Designing a minibinder for a Hydrogenimonas thioredoxin family protein

A phenylalanine on a helix marks this site on a thioredoxin family protein from Hydrogenimonas. With a valine and an isoleucine it forms a nonpolar patch, bordered by arginines. All structures and outcomes here are computed rather than measured, and real binding may differ.

Target sequence: MRGIIAAVMMLCSLLEASTIRWYGTFDAALEASRSSGKPMFVVLVERGCGECRQLFVSALRRERIVRLVNGKTIPVIVTKENEDYPIELLYTLEYPAIFLLSPREVLLKPPVTGAVDAALLEEKIFDEL

Starting binder: MSARRRRRRLRRLAEAALREQARGEAIIVYDDDGNPVPVSPDAGWMTREEFEEYKRVFEEARQ

Structure prediction before any mutation:
């Protein structure tokens, strides 16, 4: 039983999972994407968006999602009100909106918007990645 | 919004981010210099100007 307690404590340390390591600007993410060859995982939010909050406290906290995002993408948050992203490319009427862009700014998957959970992300964004 | 009211709001967000960080639940955003900046999910998605002031307020709250 002593080994089980030690294994659980070590496992709990491993489960102190890292969070997604967000870039704060589109241009920084684009440069990192071009350098790494990884696509950008762009989360577009707006002020006062309750569904945006829910995305960050739920789906984007799931350990598997964090691993997929950090491991396979360059993640960036862009805010509608800052207008410091390609507005015509990342156009949406629903927030939050998630876009997967190649290093050449090509949309790789249909955008995912609104109430987004982990299953939807795995199915629509991370399928075939 | 007055500067005093904005600063109080940013202070509350910074204190929330400190509590969230202690629980491993803060959103970590990297600024242009590559520095990690913890933010609360309750941040209401700050403008660029608010974010720069927030960083200063956060450091003051951490001390």
């Amino acid at each position: 039983m002593r080994g089980i307690i030690a294994a659980v404590m070590m496992l709990c340390s491993l489960l102190e999972a890292s969070t997604i390591r967000w870039y704060g600007t589109f241009d920084a993410a684009l440069e990192a994407s071009r350098s790494s060859g990884k696509p950008m995982f762009v989360v577009l939010v707006e002020r006062g968006c309750g569904e945006c909050r829910q995305l960050f406290v739920s789906a984007l906290r799931r350990e598997r999602i964090v691993r997929l995002v950090n491991g396979k993408t360059i993640p960036v948050i862009v805010t509608k009100e800052n207008e410091d992203y390609p507005i015509e490319l990342l156009y949406t009427l629903e927030y939050p909106a998630i876009f997967l862009l190649s290093p050449r700014e090509v949309l790789l998957k249909p955008p995912v918007t609104g109430a987004v959970d982990a299953a939807l992300l795995e199915e629509k964004i991370f399928d075939e990645l | 919004m007055s500067a005093r009211r904005r600063r109080r709001r940013l202070r509350r967000l910074a204190e929330a981010a400190l509590r969230e960080q202690a629980r491993g639940e803060a959103i970590i955003v990297y600024d242009d210099d590559g520095n990690p900046v913890p933010v609360s999910p309750d941040a209401g998605w700050m403008t660029r100007e608010e974010f720069e002031e927030y960083k200063r307020v956060f450091e003051e709250a951490r001390q």

At the start, binder I27 and W45 rest against target F56, while binder I28 and Y30 pair their backbone with the target's W22 to G24 stretch. Each variant is made from the incumbent, the best design so far, and compared with it.

Problem: What does W45M, in a binder loop, do?

Solution: It is predicted to impair binding. Methionine keeps the backbone hydrogen bond to target R47 but loses tryptophan's packing against V45, F56 and I77. New contacts elsewhere, with target W22 and R53, apparently cannot replace the broad ring.

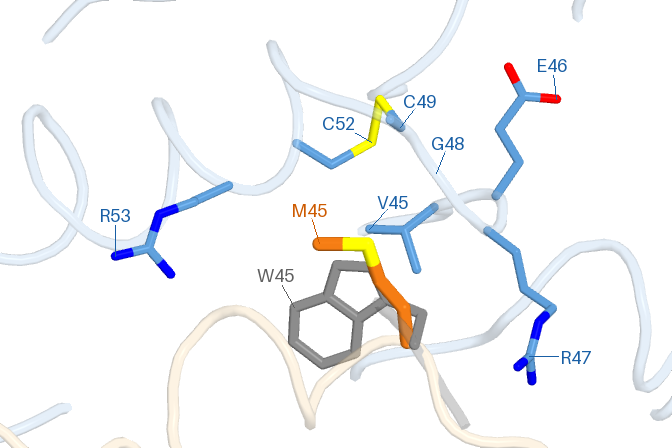
W45M, with the old side chain gray, the new one orange, and target residues including V45, R47 and C52 blue. These views use one predicted model apiece and draw its polar contacts as dashes; the description keeps to bonds found in a majority of the models.

Problem: R48E reverses a charge in the binder's second helix. What follows?

Solution: Predicted binding is much weaker. The backbone hydrogen bond to target N82 disappears, and glutamate only grazes T25. An acid may be unwelcome so near target D84.

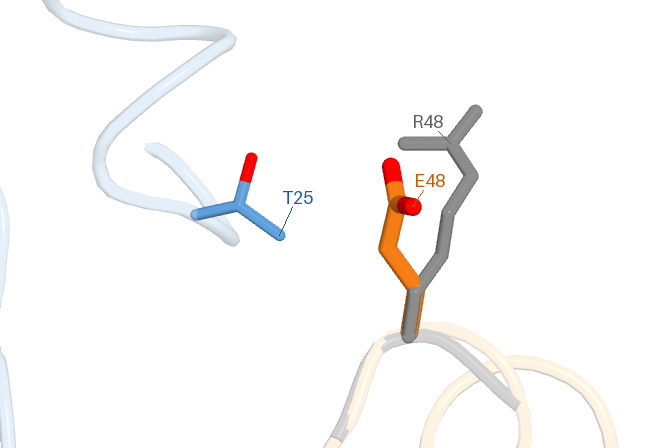
R48E near target T25, with the old binder laid onto the new pose.

Problem: How does the binder fare with the loop change P41A?

Solution: The predicted effect is positive, and this variant becomes the incumbent. Proline packs against target V57, whereas alanine just brushes R53, V57 and R61. Binder Y30 also loses a hydrogen bond to target R21, so the contacts do not explain the gain.

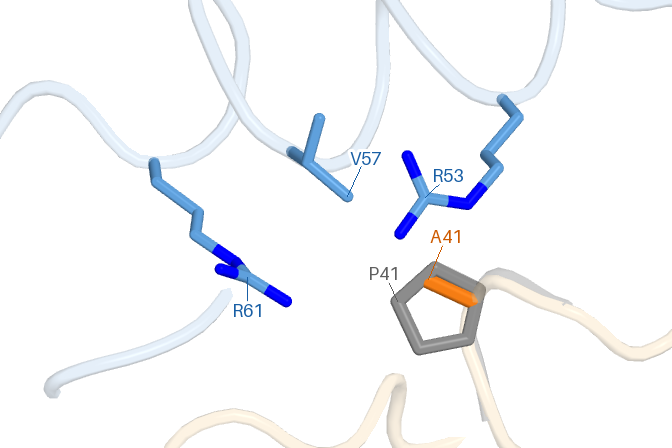
P41A with target R53, V57 and R61.

Problem: G44A adds a methyl group to the same loop. What is the effect?

Solution: It is predicted to impair binding greatly. Faint contact with target R47 and G48 gives way to faint contact with T79, and binder W45 gains packing on target R47 but leaves I77. The loop may need a backbone shape that glycine adopts more easily.

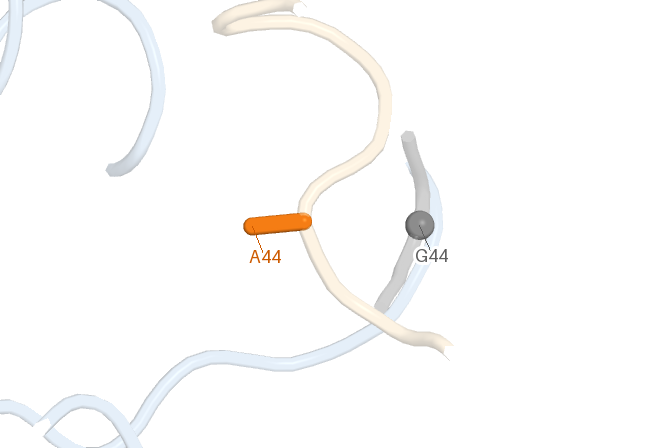
G44A, with the old binder laid onto the new pose.

Problem: What happens with R48P in the second helix?

Solution: The predicted effect is strongly negative. In the incumbent, arginine makes a backbone hydrogen bond to target N82 and a salt bridge with D84. Proline, which lacks an amide hydrogen and constrains the backbone, keeps neither. Gains elsewhere, including a bond from binder M46 to target N82, seem not to compensate.

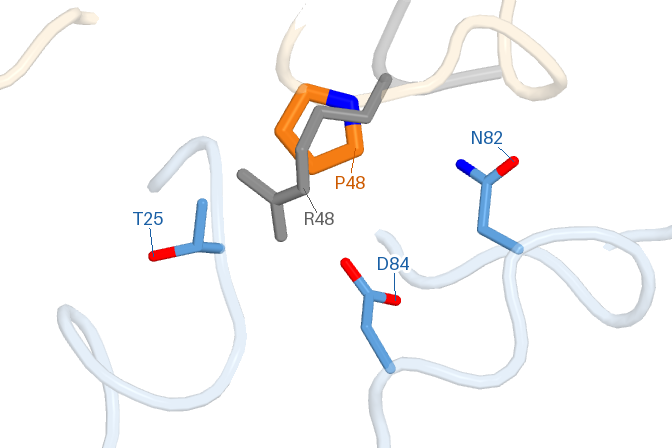
R48P with target T25, N82 and D84.

Problem: D42Y puts an aromatic ring in a binder loop. How does it compare?

Solution: Predicted binding is far weaker. Tyrosine lies against target R53, where aspartate forms a salt bridge, suggesting that pairing this charge matters more than covering it.

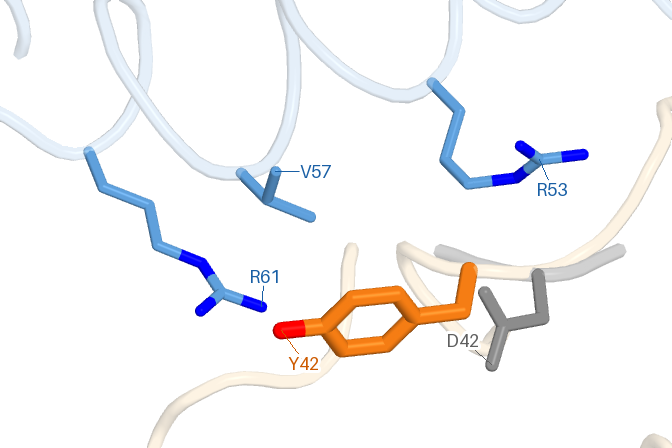
D42Y with target R53, V57 and R61.

Problem: What comes of I27A, in the binder's strand?

Solution: The change is predicted to impair binding severely. Isoleucine packs against target F56, and with alanine the binder cannot be placed reliably. A methyl group is probably too short to reach the ring.

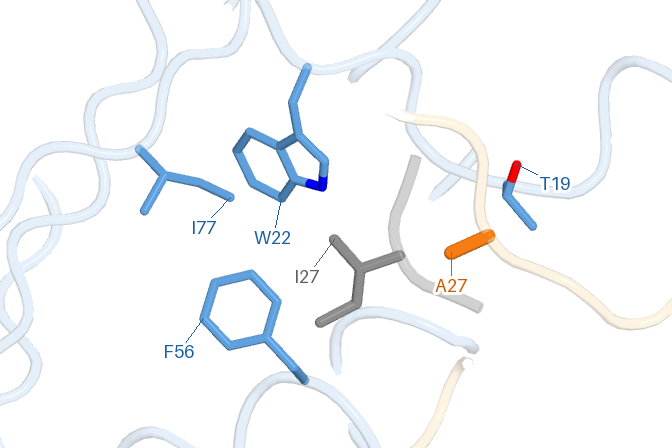
I27A with target T19, W22, F56 and I77.

Problem: What does D32Y do in the loop after the strand?

Solution: It has a large negative predicted effect. Aspartate accepts a hydrogen bond from target T25, while tyrosine finds no lasting partner. A short polar side chain may fit this spot better.

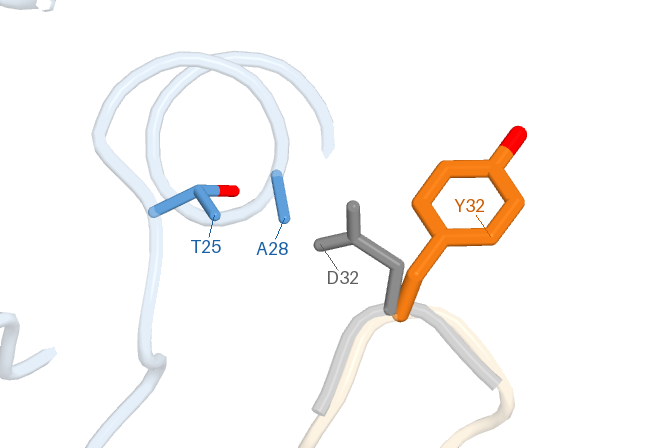
D32Y with target T25 and A28.

Problem: How does E50P, in the second helix, turn out?

Solution: Predicted binding is much weaker. The glutamate that pairs with target R47 is gone, and the binder's placement becomes uncertain. Lost charge, a helix disturbed by proline, or both could be responsible.

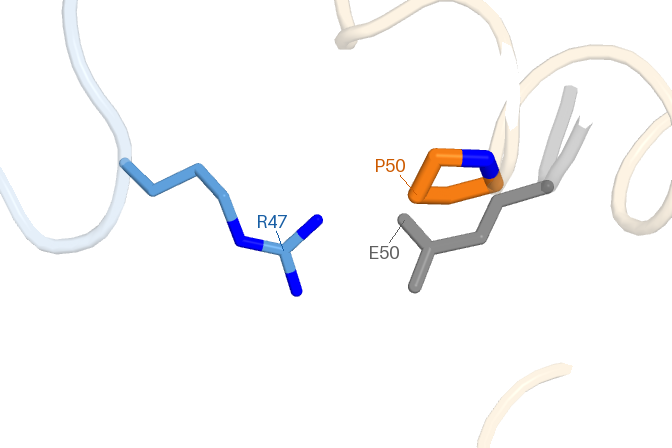
E50P near target R47, with the variant laid onto the earlier design's pose.

Problem: R23A shortens a side chain in the binder's first helix. What results?

Solution: The predicted effect is negative. Neither residue touches the target steadily, and binder W45 and M46 even gain contacts with target T79 and N82, respectively. The contacts leave this result unexplained.

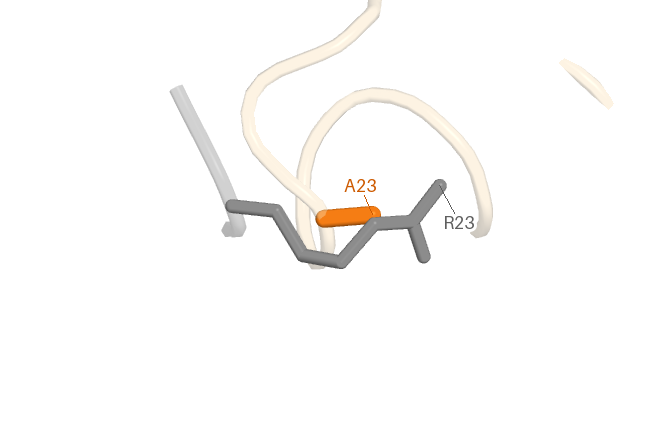
A close-up of R23A.

Problem: What follows from A26V, just before the binder's strand?

Solution: It is predicted to impair binding sharply. Alanine skims target T19 and valine skims R61, but the whole binder shifts. Although binder I27 gains target W22, binder W45 leaves F56, and binder R48 loses N82 and D84. The branched side chain may not fit the original arrangement.

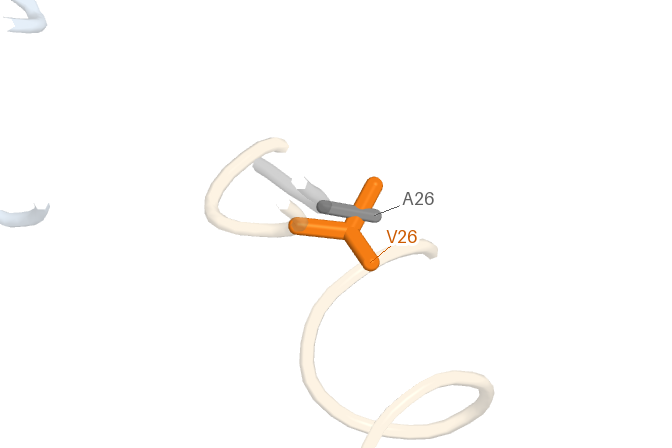
A close-up of A26V.

Problem: V29I lengthens a side chain on the strand. How does it fare?

Solution: Predicted binding is stronger, and the change joins P41A in the incumbent. Valine only grazes target W22, Y23, G24 and I77, whereas isoleucine packs against I77, plausibly because its extra carbon closes a gap. Binder E25 also regains a salt bridge with target R61 seen at the start.

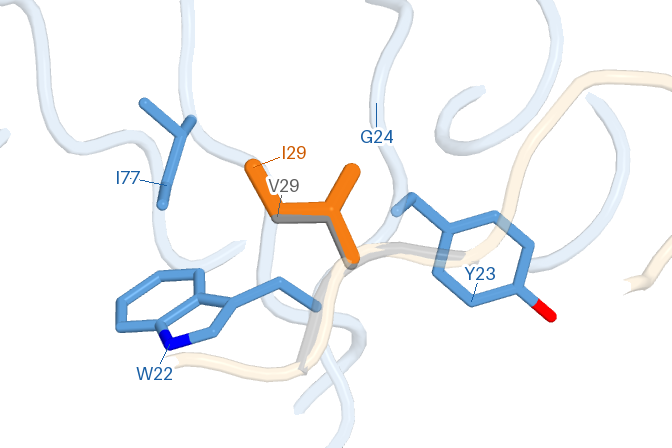
V29I with target W22, Y23, G24 and I77.

Problem: What is the effect of E25R, in the loop leading to the strand?

Solution: The predicted effect is heavily negative. Glutamate engages target R61 through packing, a backbone hydrogen bond and a salt bridge. With arginine no dependable pose emerges, perhaps because the positive charges repel.

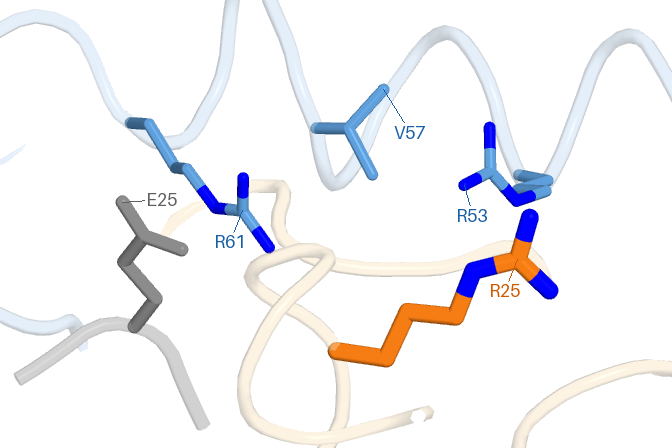
E25R with target R53, V57 and R61, the variant laid onto the earlier design's pose.

Problem: Q21L makes a position in the first helix nonpolar. What happens?

Solution: Predicted binding is essentially unchanged, and the incumbent stays. Glutamine has no steady contact, while leucine packs against target L11, and packing appears elsewhere with target C12, L15 and C52. These gains may be offset as binder E25 loses its salt bridge to R61 and binder G44 its backbone bond to target G48.

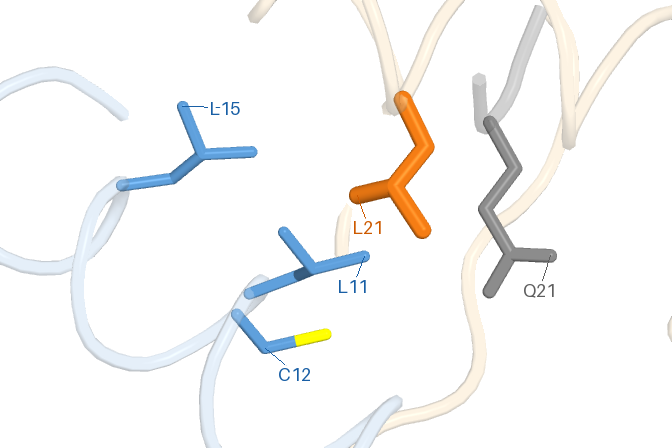
Q21L with target L11, C12 and L15.

Problem: How does R48Y, in the second helix, compare?

Solution: The predicted effect is about neutral, so arginine is retained. Tyrosine keeps the backbone bond to target N82, replaces the D84 salt bridge with a hydrogen bond, and packs against T25, N82 and D84. Positive charge seems dispensable if these partners stay engaged.

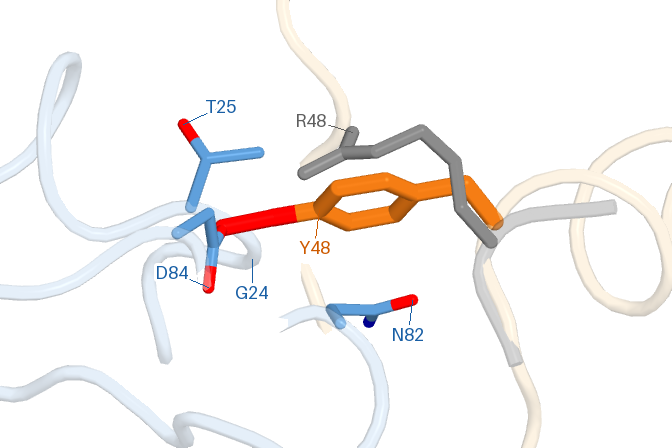
R48Y with target G24, T25, N82 and D84.

Problem: What does I29Y do on the binder's strand?

Solution: It is predicted to impair binding greatly. Isoleucine sits against target I77, but tyrosine leaves the binder without a trustworthy placement. The space probably accommodates one carbon more than valine, though not a whole ring.

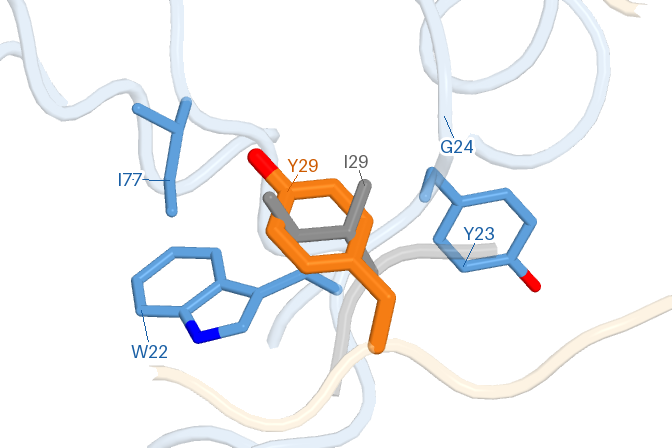
I29Y with target W22, Y23, G24 and I77.

Problem: A26G removes a methyl group before the strand. What results?

Solution: Predicted binding is weaker. Both residues lightly touch target T19, and glycine also brushes R61, so contacts offer little explanation. Alanine may steady the loop better than glycine without valine's bulk.

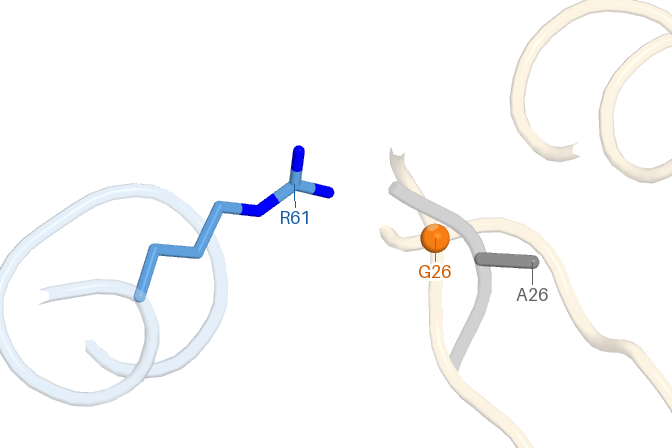
A26G with target R61.

Problem: What comes of D32L, in the loop after the strand?

Solution: The predicted effect is strongly negative. In this incumbent aspartate only grazes target T25, and leucine grazes T25 and A28, a difference too small to explain the result. Since tyrosine also fares poorly, aspartate may help shape the binder's own loop.

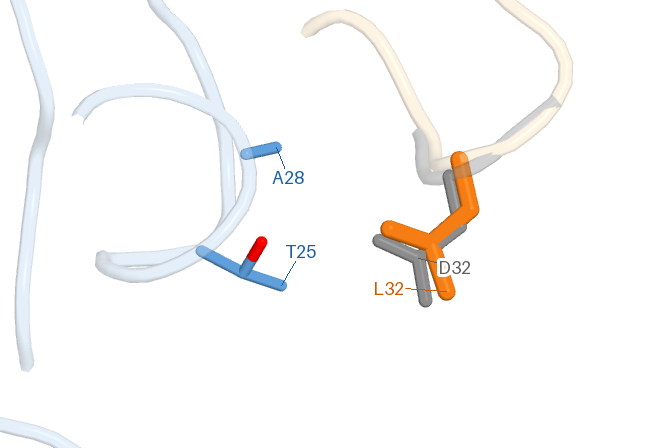
D32L with target T25 and A28.

The best design overall carries P41A and V29I. Its predicted binding is far stronger than that of the starting binder, and its interface is modelled with confidence.

Final binder: MSARRRRRRLRRLAEAALREQARGEAIIIYDDDGNPVPVSADAGWMTREEFEEYKRVFEEARQ

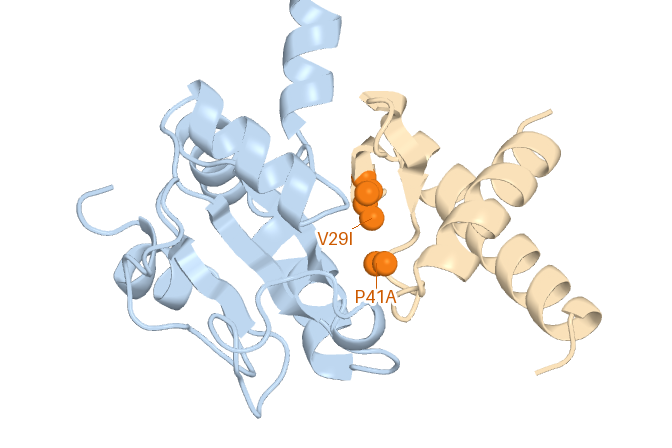
The final complex, with the target pale blue, the binder pale orange, and the side chains changed by P41A and V29I as orange spheres.

The predictions favor a binder that covers the target's nonpolar patch with well-sized side chains: isoleucine at binder position 27 against F56, isoleucine at 29 against I77, and tryptophan at 45 across V45, F56 and I77. Backbone hydrogen bonds accompany this core, from binder I28 and Y30 to the target's W22 to G24 stretch and from binder G44 to target G48.

Around the patch, they favor acids facing arginines, with binder E25, D42 and E50 meeting target R61, R53 and R47, respectively. Binder position 48 can hold arginine or tyrosine, both of which engage target N82 and D84. The binder's loops do best with alanine at 26 and 41, aspartate at 32 and glycine at 44, and its R23 is worth keeping despite having no steady contact.

The predictions argue against shrinking binder I27 or W45, putting tyrosine at 29, reversing the charge at 25 or 48, replacing the loop aspartates with bulky side chains, and introducing proline at 48 or 50.